User: The target is a phage protein, possibly a single domain of it: MIFVFEFMNDEFDYAIFNALHNPDLNEFNEMFSDALSMSEEYCGECQRVCVTVFENKEKTYEELFFDANKATEWFLERGFA
The starting minibinder is: KRYYIKATVKKNGPDASVLLSFDPLSVKVKITLILITEKNIAYEKEVILEKGKSSKTVEFKKFSSLKKATTEVLEEN

A model of the two together, with the target as the first chain:
Amino acid sequence: MIFVFEFMNDEFDYAIFNALHNPDLNEFNEMFSDALSMSEEYCGECQRVCVTVFENKEKTYEELFFDANKATEWFLERGFA
Amino acid sequence: KRYYIKATVKKNGPDASVLLSFDPLSVKVKITLILITEKNIAYEKEVILEKGKSSKTVEFKKFSSLKKATTEVLEEN
Repeated sequence: MIFVFEFMNDEFDYAIFNALHNPDLNEFNEMFSDALSMSEEYCGECQRVCVTVFENKEKTYEELFFDANKATEWFLERGFA
Repeated sequence: KRYYIKATVKKNGPDASVLLSFDPLSVKVKITLILITEKNIAYEKEVILEKGKSSKTVEFKKFSSLKKATTEVLEEN
């Protein structure tokens, strides 16, 4: 599985931040937190991170998060770790 | 160490290129370049970023469907 982290501004323009292969919870949380911080630095308000998952080359999930606790809950709920 | 690599897609007719931009490297860095198409298909290519460089261009023939790119750092030397 490939996890792609994108941050976006208020106009829904995305900037790709980074990706991870098969992250554990700690790796996911660290990357998400970094993406959220970069979103604040480059976009100011409305810090948002879109997480996209690819399985067997195809997109399986696309989720938008405004805070790290929601992203963690989602990661655990889906059973990725 | 966290590496911040910006990947910019440029299209030229049927072809595409990806410009990788980063702070000057103190070591060699191996990455996976992740290439996402307009149909949301992800392809992967290993790329070596050399010590002392701050950019690299990767070119692809007949890849007009390339939409965006990102990276994952694999290892550093």
Where do they meet?

Reply: Mostly along the target's strands, which present hydrophobic Ile2, Val4, Ile16, Phe17 and Phe54 alongside Glu6 and His21. A helical part of the target adds Met31 and Asp34. All structures here are computed models, and the binding outcomes are predictions drawn from them, not measurements.

User: With that binder as the parent sequence, what if Tyr3 goes to Gln, Ala42 to Glu and Thr70 to Asn?

Reply: Tyr3 grazes target Asn18, Ala42 meets target Phe54 and Lys57, and Thr70 rests on target Val4 and Ile16. The mutant ranks far lower, with no reliable pose. Larger polar groups may suit these hydrophobic surfaces poorly, but no single mutation can be blamed.

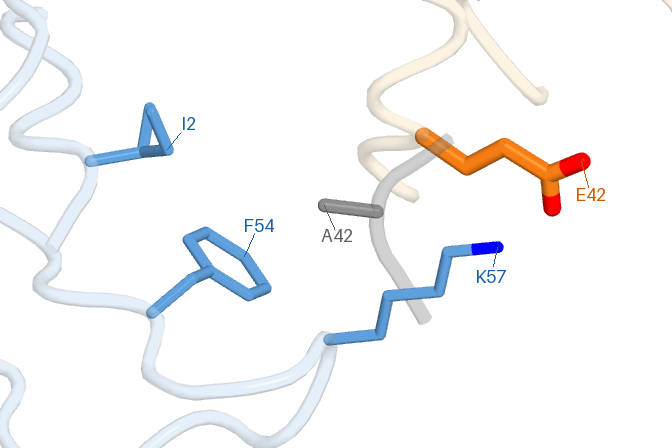
Ala42 to Glu, with the old side chain gray, the new one orange, and target Ile2, Phe54 and Lys57 blue. The close-ups each come from a single predicted structure, whose polar contacts are dashed; some don't hold up in repeat predictions, and the text doesn't count them.

User: What about Tyr4 to Leu, Glu44 to Phe and Glu72 to Trp?

Reply: Tyr4 touches target Phe17 and Met38, and both glutamates hydrogen-bond to target His21. The combination is computed to be strongly unfavorable. No dependable pose emerges, perhaps because bulky aromatics replace the histidine's polar partners.

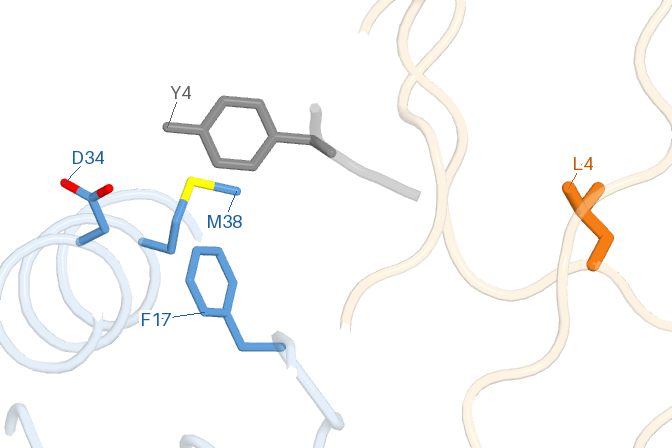
Tyr4 to Leu, overlaid on the parent's pose, with target Phe17, Asp34 and Met38.

User: And Thr71 to Val?

Reply: Thr71 makes a backbone hydrogen bond with target Ala19. The ranking hardly moves, so the parent sequence stays. The bond persists, presumably indifferent to the side-chain hydroxyl.

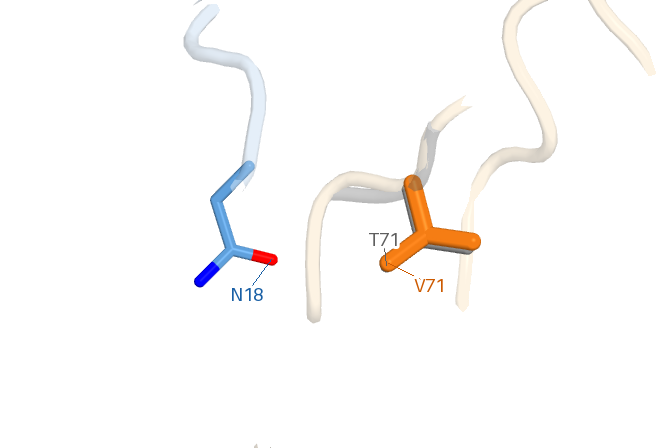
Thr71 to Val, beside target Asn18.

User: Arg2 to Val?

Reply: Arg2 lies against target Met31 and forms a salt bridge with target Asp34. This mutation is predicted to destabilize the complex. Valine keeps only the methionine contact, so the lost charge pair may be responsible, though other contacts shift too.

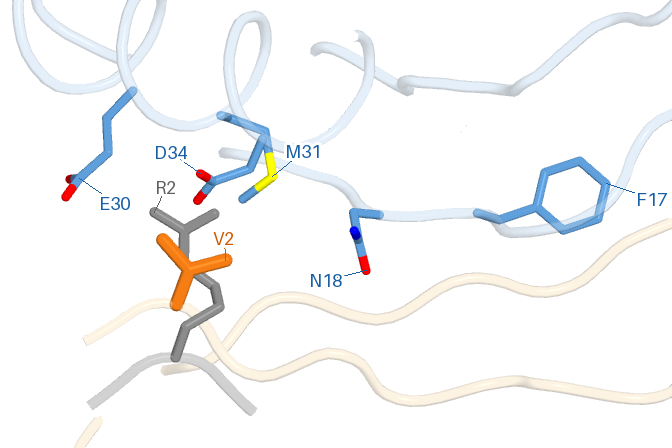
Arg2 to Val, with target Met31 and Asp34.

User: How does Glu44 to Asn fare?

Reply: Glu44 touches target Ile2 and hydrogen-bonds to target His21. The mutant ranks much lower. It cannot be placed with confidence, suggesting that glutamate's reach, charge or both matter.

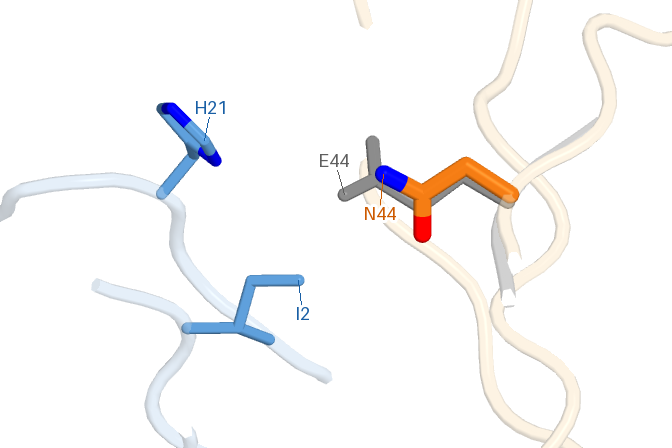
Glu44 to Asn, with target Ile2 and His21.

User: Ile41 to Asp?

Reply: Ile41 leans on target Glu58. The swap is computed to be unfavorable. Aspartate puts a negative charge near that glutamate, probably causing repulsion.

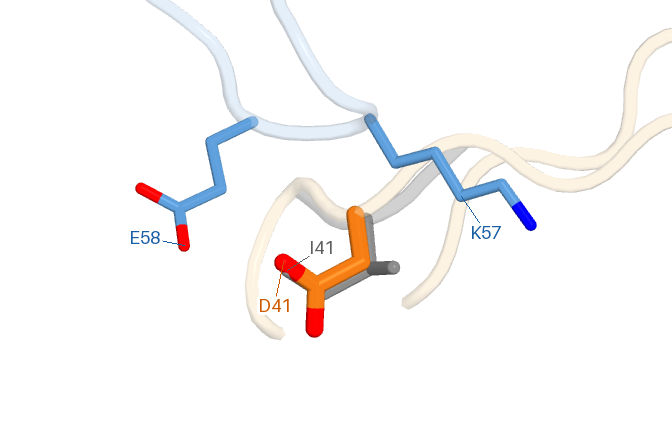
Ile41 to Asp, near target Lys57 and Glu58.

User: What about Arg2 to Lys?

Reply: Arg2 contacts target Met31 and Asp34. Predicted stability is essentially unchanged, and arginine stays. Lysine forms salt bridges with target Glu30 and Asp34, so either positive side chain seems to serve.

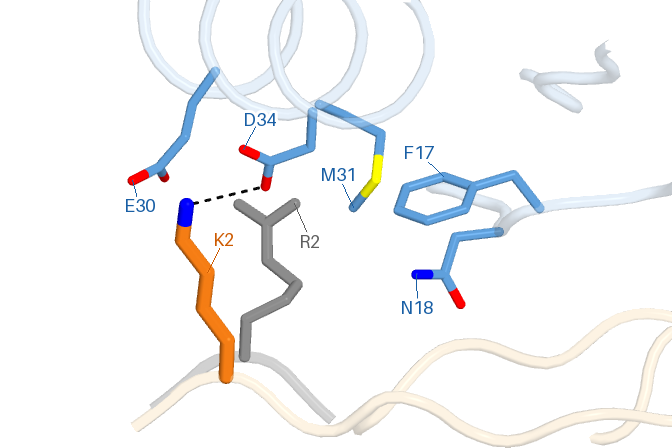
Arg2 to Lys, with target Glu30, Met31 and Asp34.

User: Tyr3 to Arg?

Reply: Tyr3, in a loop, only brushes target Asn18. This mutant ranks higher and becomes the parent sequence. Arg3 has no lasting target contact, but Arg2 gains a salt bridge with target Glu30, and Thr70 a hydrogen bond to target Phe17's backbone. The benefit may be indirect.

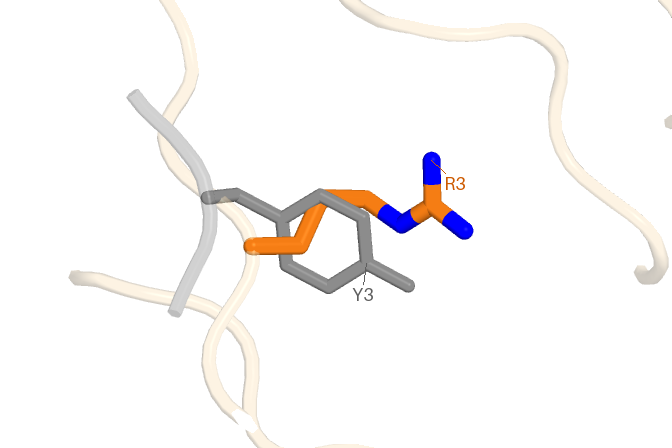
Tyr3 to Arg, with no target residue close enough to draw.

User: Ile36 to Met, Ile41 to Leu and Lys68 to His together?

Reply: Ile36 covers target Val4 and Phe54, Ile41 now skims target Lys57 and Glu58, and Lys68 touches target Ile16 while pairing with target Glu6. The set is predicted to destabilize the complex. Packing largely survives, but His68 lacks the salt bridge, a plausible cost that this mutant does not isolate.

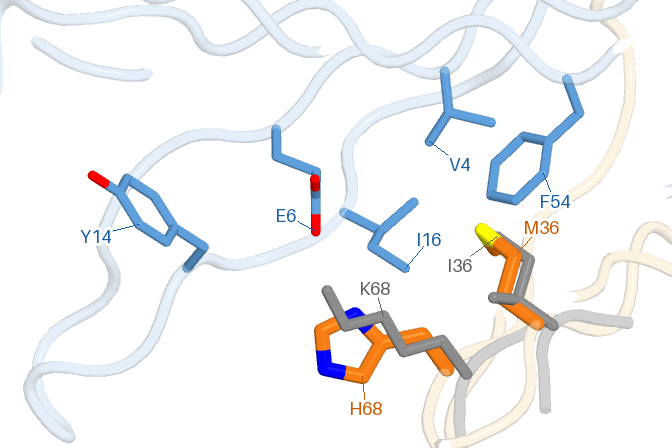
Ile36 to Met and Lys68 to His, with target Val4, Glu6, Ile16 and Phe54.

User: What does Glu72 to Asp do?

Reply: In the current parent, Glu72 contacts only target His21. Shortening it is computed to be favorable, and Asp72 is carried forward. It nestles against target Ala19, Leu20 and His21, hydrogen-bonding to both the histidine's backbone and side chain. The shorter arm likely positions the carboxylate better against this strand.

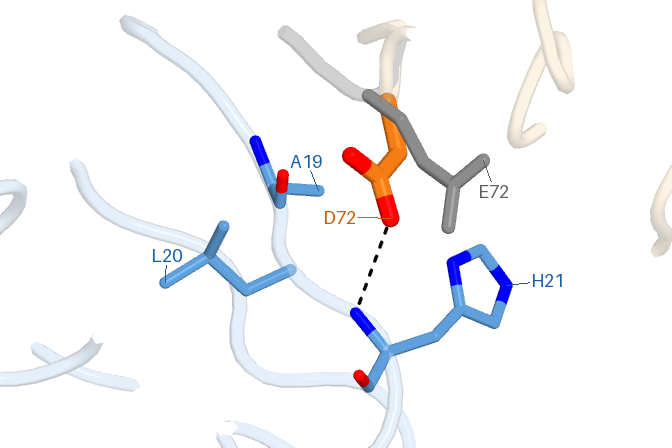
Glu72 to Asp, with target Ala19, Leu20 and His21.

User: Ser21 to Glu?

Reply: Binder Ser21 sits on a strand without consistent target contact. The mutant ranks about level and is not kept. Glutamate finds no partner either, which may explain the indifference despite some shifts elsewhere.

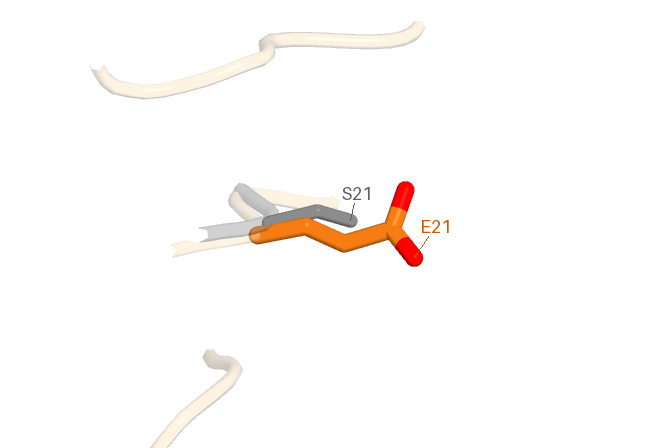
Ser21 to Glu, with no target residue in range.

User: Ile36 to Val?

Reply: Ile36 spans target Val4 and Phe54. Trimming it is predicted to destabilize the complex. Valine reaches only the phenylalanine, and binder Asp72 loses contacts too. This hydrophobic patch appears to need isoleucine's extra carbon.

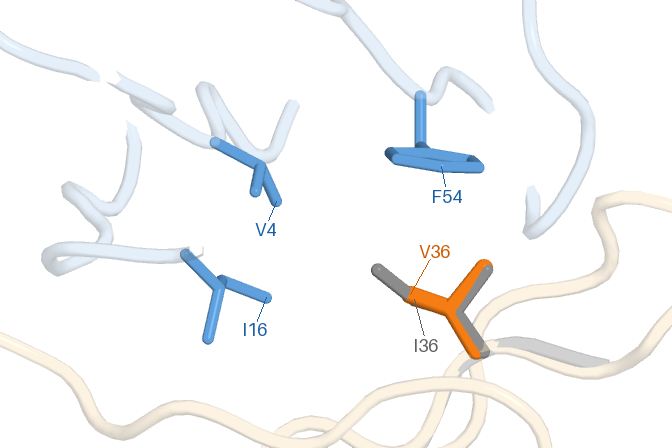
Ile36 to Val, with target Val4, Ile16 and Phe54.

User: How about Asn40 to Asp, Ile41 to Lys and Asp72 to Glu?

Reply: Asn40 touches target Lys59, Ile41 grazes target Lys57 and Glu58, and Asp72 engages target Ala19 through His21. The mutant ranks lower. Asp40 and Lys41 form salt bridges with target Lys59 and Glu58, respectively, but Glu72 lacks aspartate's hydrogen bonds. That loss may outweigh the new charge pairs.

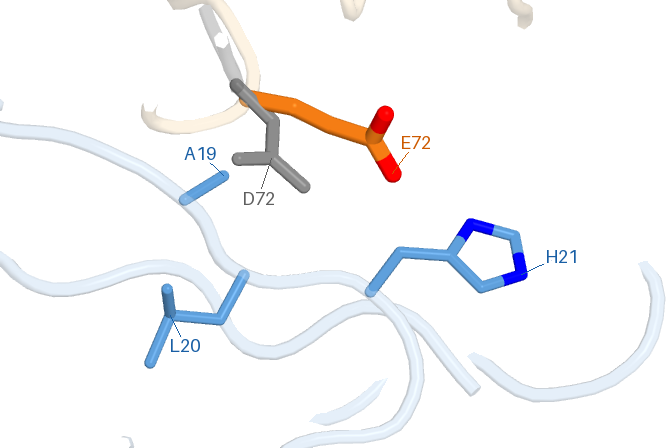
Asp72 to Glu, with target Ala19, Leu20 and His21.

User: Ile34 to Val, Ile36 to Ser and Glu44 to Asp?

Reply: Ile34 and Glu44 both contact target Ile2 and His21, while Ile36 covers target Val4 and Phe54. Shortening all three is computed to be highly unfavorable. No trustworthy pose results, possibly because the binder's strands no longer fill the hydrophobic interface.

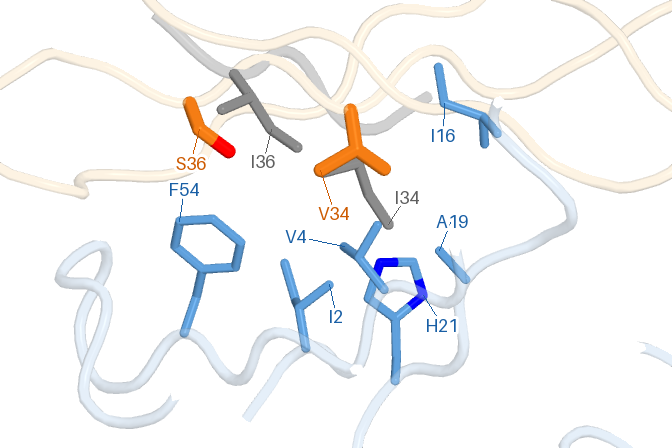
Ile34 to Val and Ile36 to Ser, with target Ile2, Val4, His21 and Phe54.

User: Asp72 to Asn?

Reply: Asp72 hydrogen-bonds to target His21 and touches target Ala19 and Leu20. The amide version ranks lower. Asn72 makes only glancing contact, and since its size is similar, the carboxylate's charge or bonding pattern probably matters.

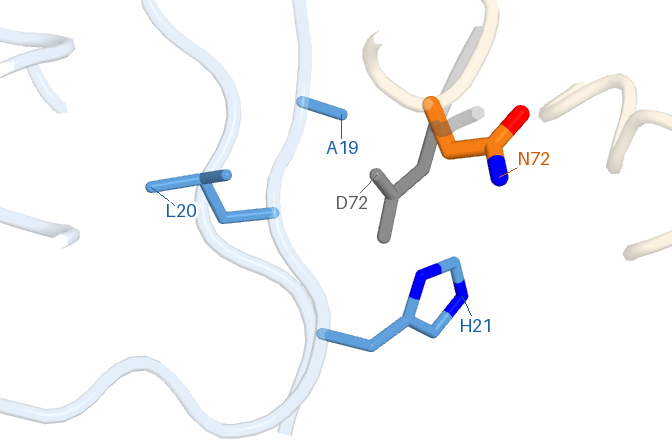
Asp72 to Asn, with target Ala19, Leu20 and His21.

User: What about Arg2 to Val, Thr32 to Ala and Lys53 to Asp?

Reply: In this parent, Arg2 rests on target Met31, Thr32 touches target His21, and loop residue Lys53 has no steady target partner. The trio is predicted to stabilize the complex, giving a new parent sequence. Val2 fits against target Phe17, Met31 and Asp34, and its backbone hydrogen-bonds to that aspartate. Ala32 scarcely reaches the histidine, and Asp53 stays unengaged. Valine's packing may help, but it was unfavorable alone in the starting binder, so the credit cannot be assigned.

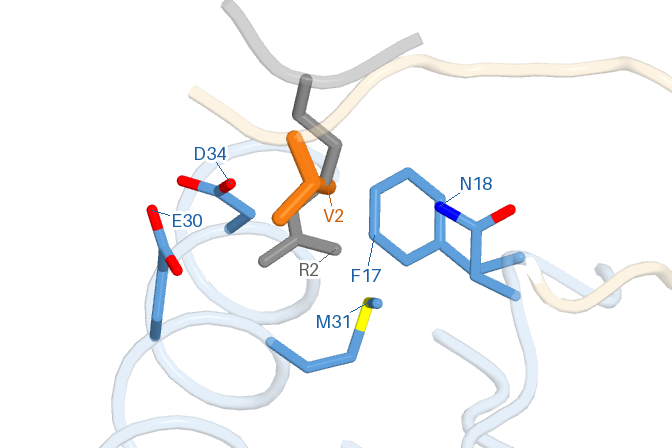
Arg2 to Val, with target Phe17, Met31 and Asp34.

User: Pro24 to Lys?

Reply: Pro24 lies in a loop with no persistent target contact. Replacing it is computed to be unfavorable. Lys24 makes none either, so local contacts don't explain this. Binder Val2 loses much of its grip, hinting that proline's rigidity helps hold the binder's shape.

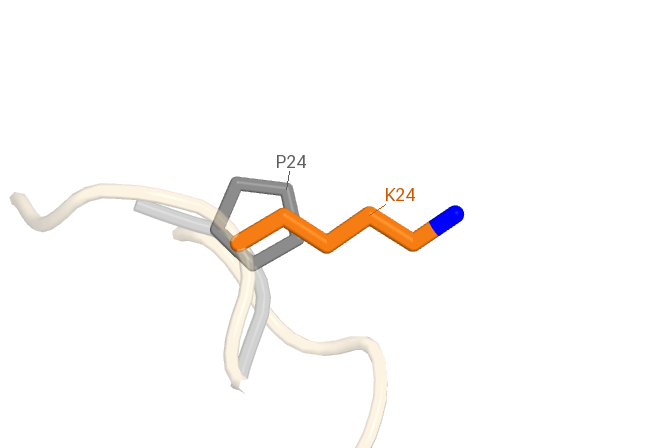
Pro24 to Lys, with no target residue nearby.

User: Tyr4 to Leu, Ala32 to Asp and Thr71 to Val?

Reply: Tyr4 rests on target Phe17, Ala32 brushes target His21, and Thr71 pairs backbones with target Ala19. This mutant ranks lower. Leu4 and Val71 keep those contacts, and Asp32 hydrogen-bonds to the histidine. However, binder Glu44 stops packing there, and Val2 loses its hydrogen bond. Crowded acids or the missing aromatic ring could be responsible.

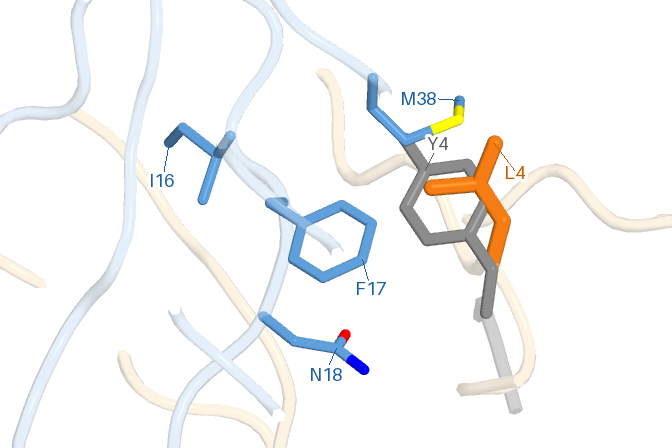
Tyr4 to Leu, with target Ile16, Phe17, Asn18 and Met38.

User: Which design ranks highest overall?

Reply: It combines Arg2 to Val, Tyr3 to Arg, Thr32 to Ala, Lys53 to Asp and Glu72 to Asp, and ranks far above the start: KVRYIKATVKKNGPDASVLLSFDPLSVKVKIALILITEKNIAYEKEVILEKGDSSKTVEFKKFSSLKKATTDVLEEN

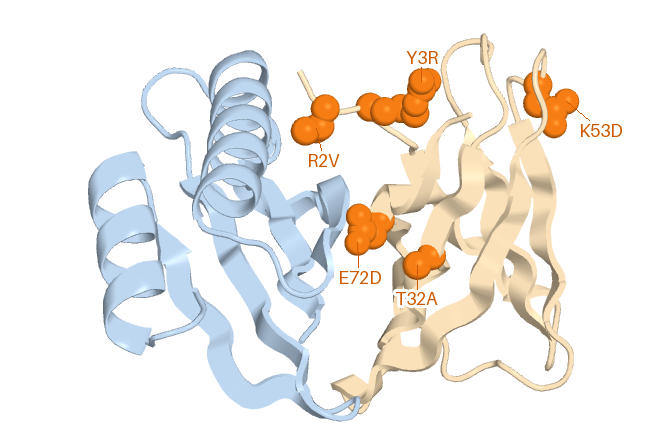
The final complex, with the target pale blue, the binder pale orange, and side chains that differ from the start as orange spheres.

User: What does this target want from a binder?

Reply: The predictions favor hydrophobic packing beside precisely placed acids. Binder Ile34 and Ile36 cover target Ile2, Val4 and Phe54, supported by compact Ala42 and Thr70. Target His21 is best served by a long glutamate at binder position 44 and a short aspartate at 72.

Around that center, binder Lys68 pairs with target Glu6, and Tyr4 rests on target Phe17, though neither is varied alone. Position 71 bonds through its backbone and accepts threonine or valine. Position 2 depends on context, taking a positive side chain at the start and valine in the final combination. Arg3 and Pro24 are favored even without steady target contacts.

The models argue against shrinking Ile36, putting asparagine at 44 or 72, or placing an acid at 41 beside target Glu58. They also suggest that extra salt bridges at the edge do not make up for losing the fit around target His21.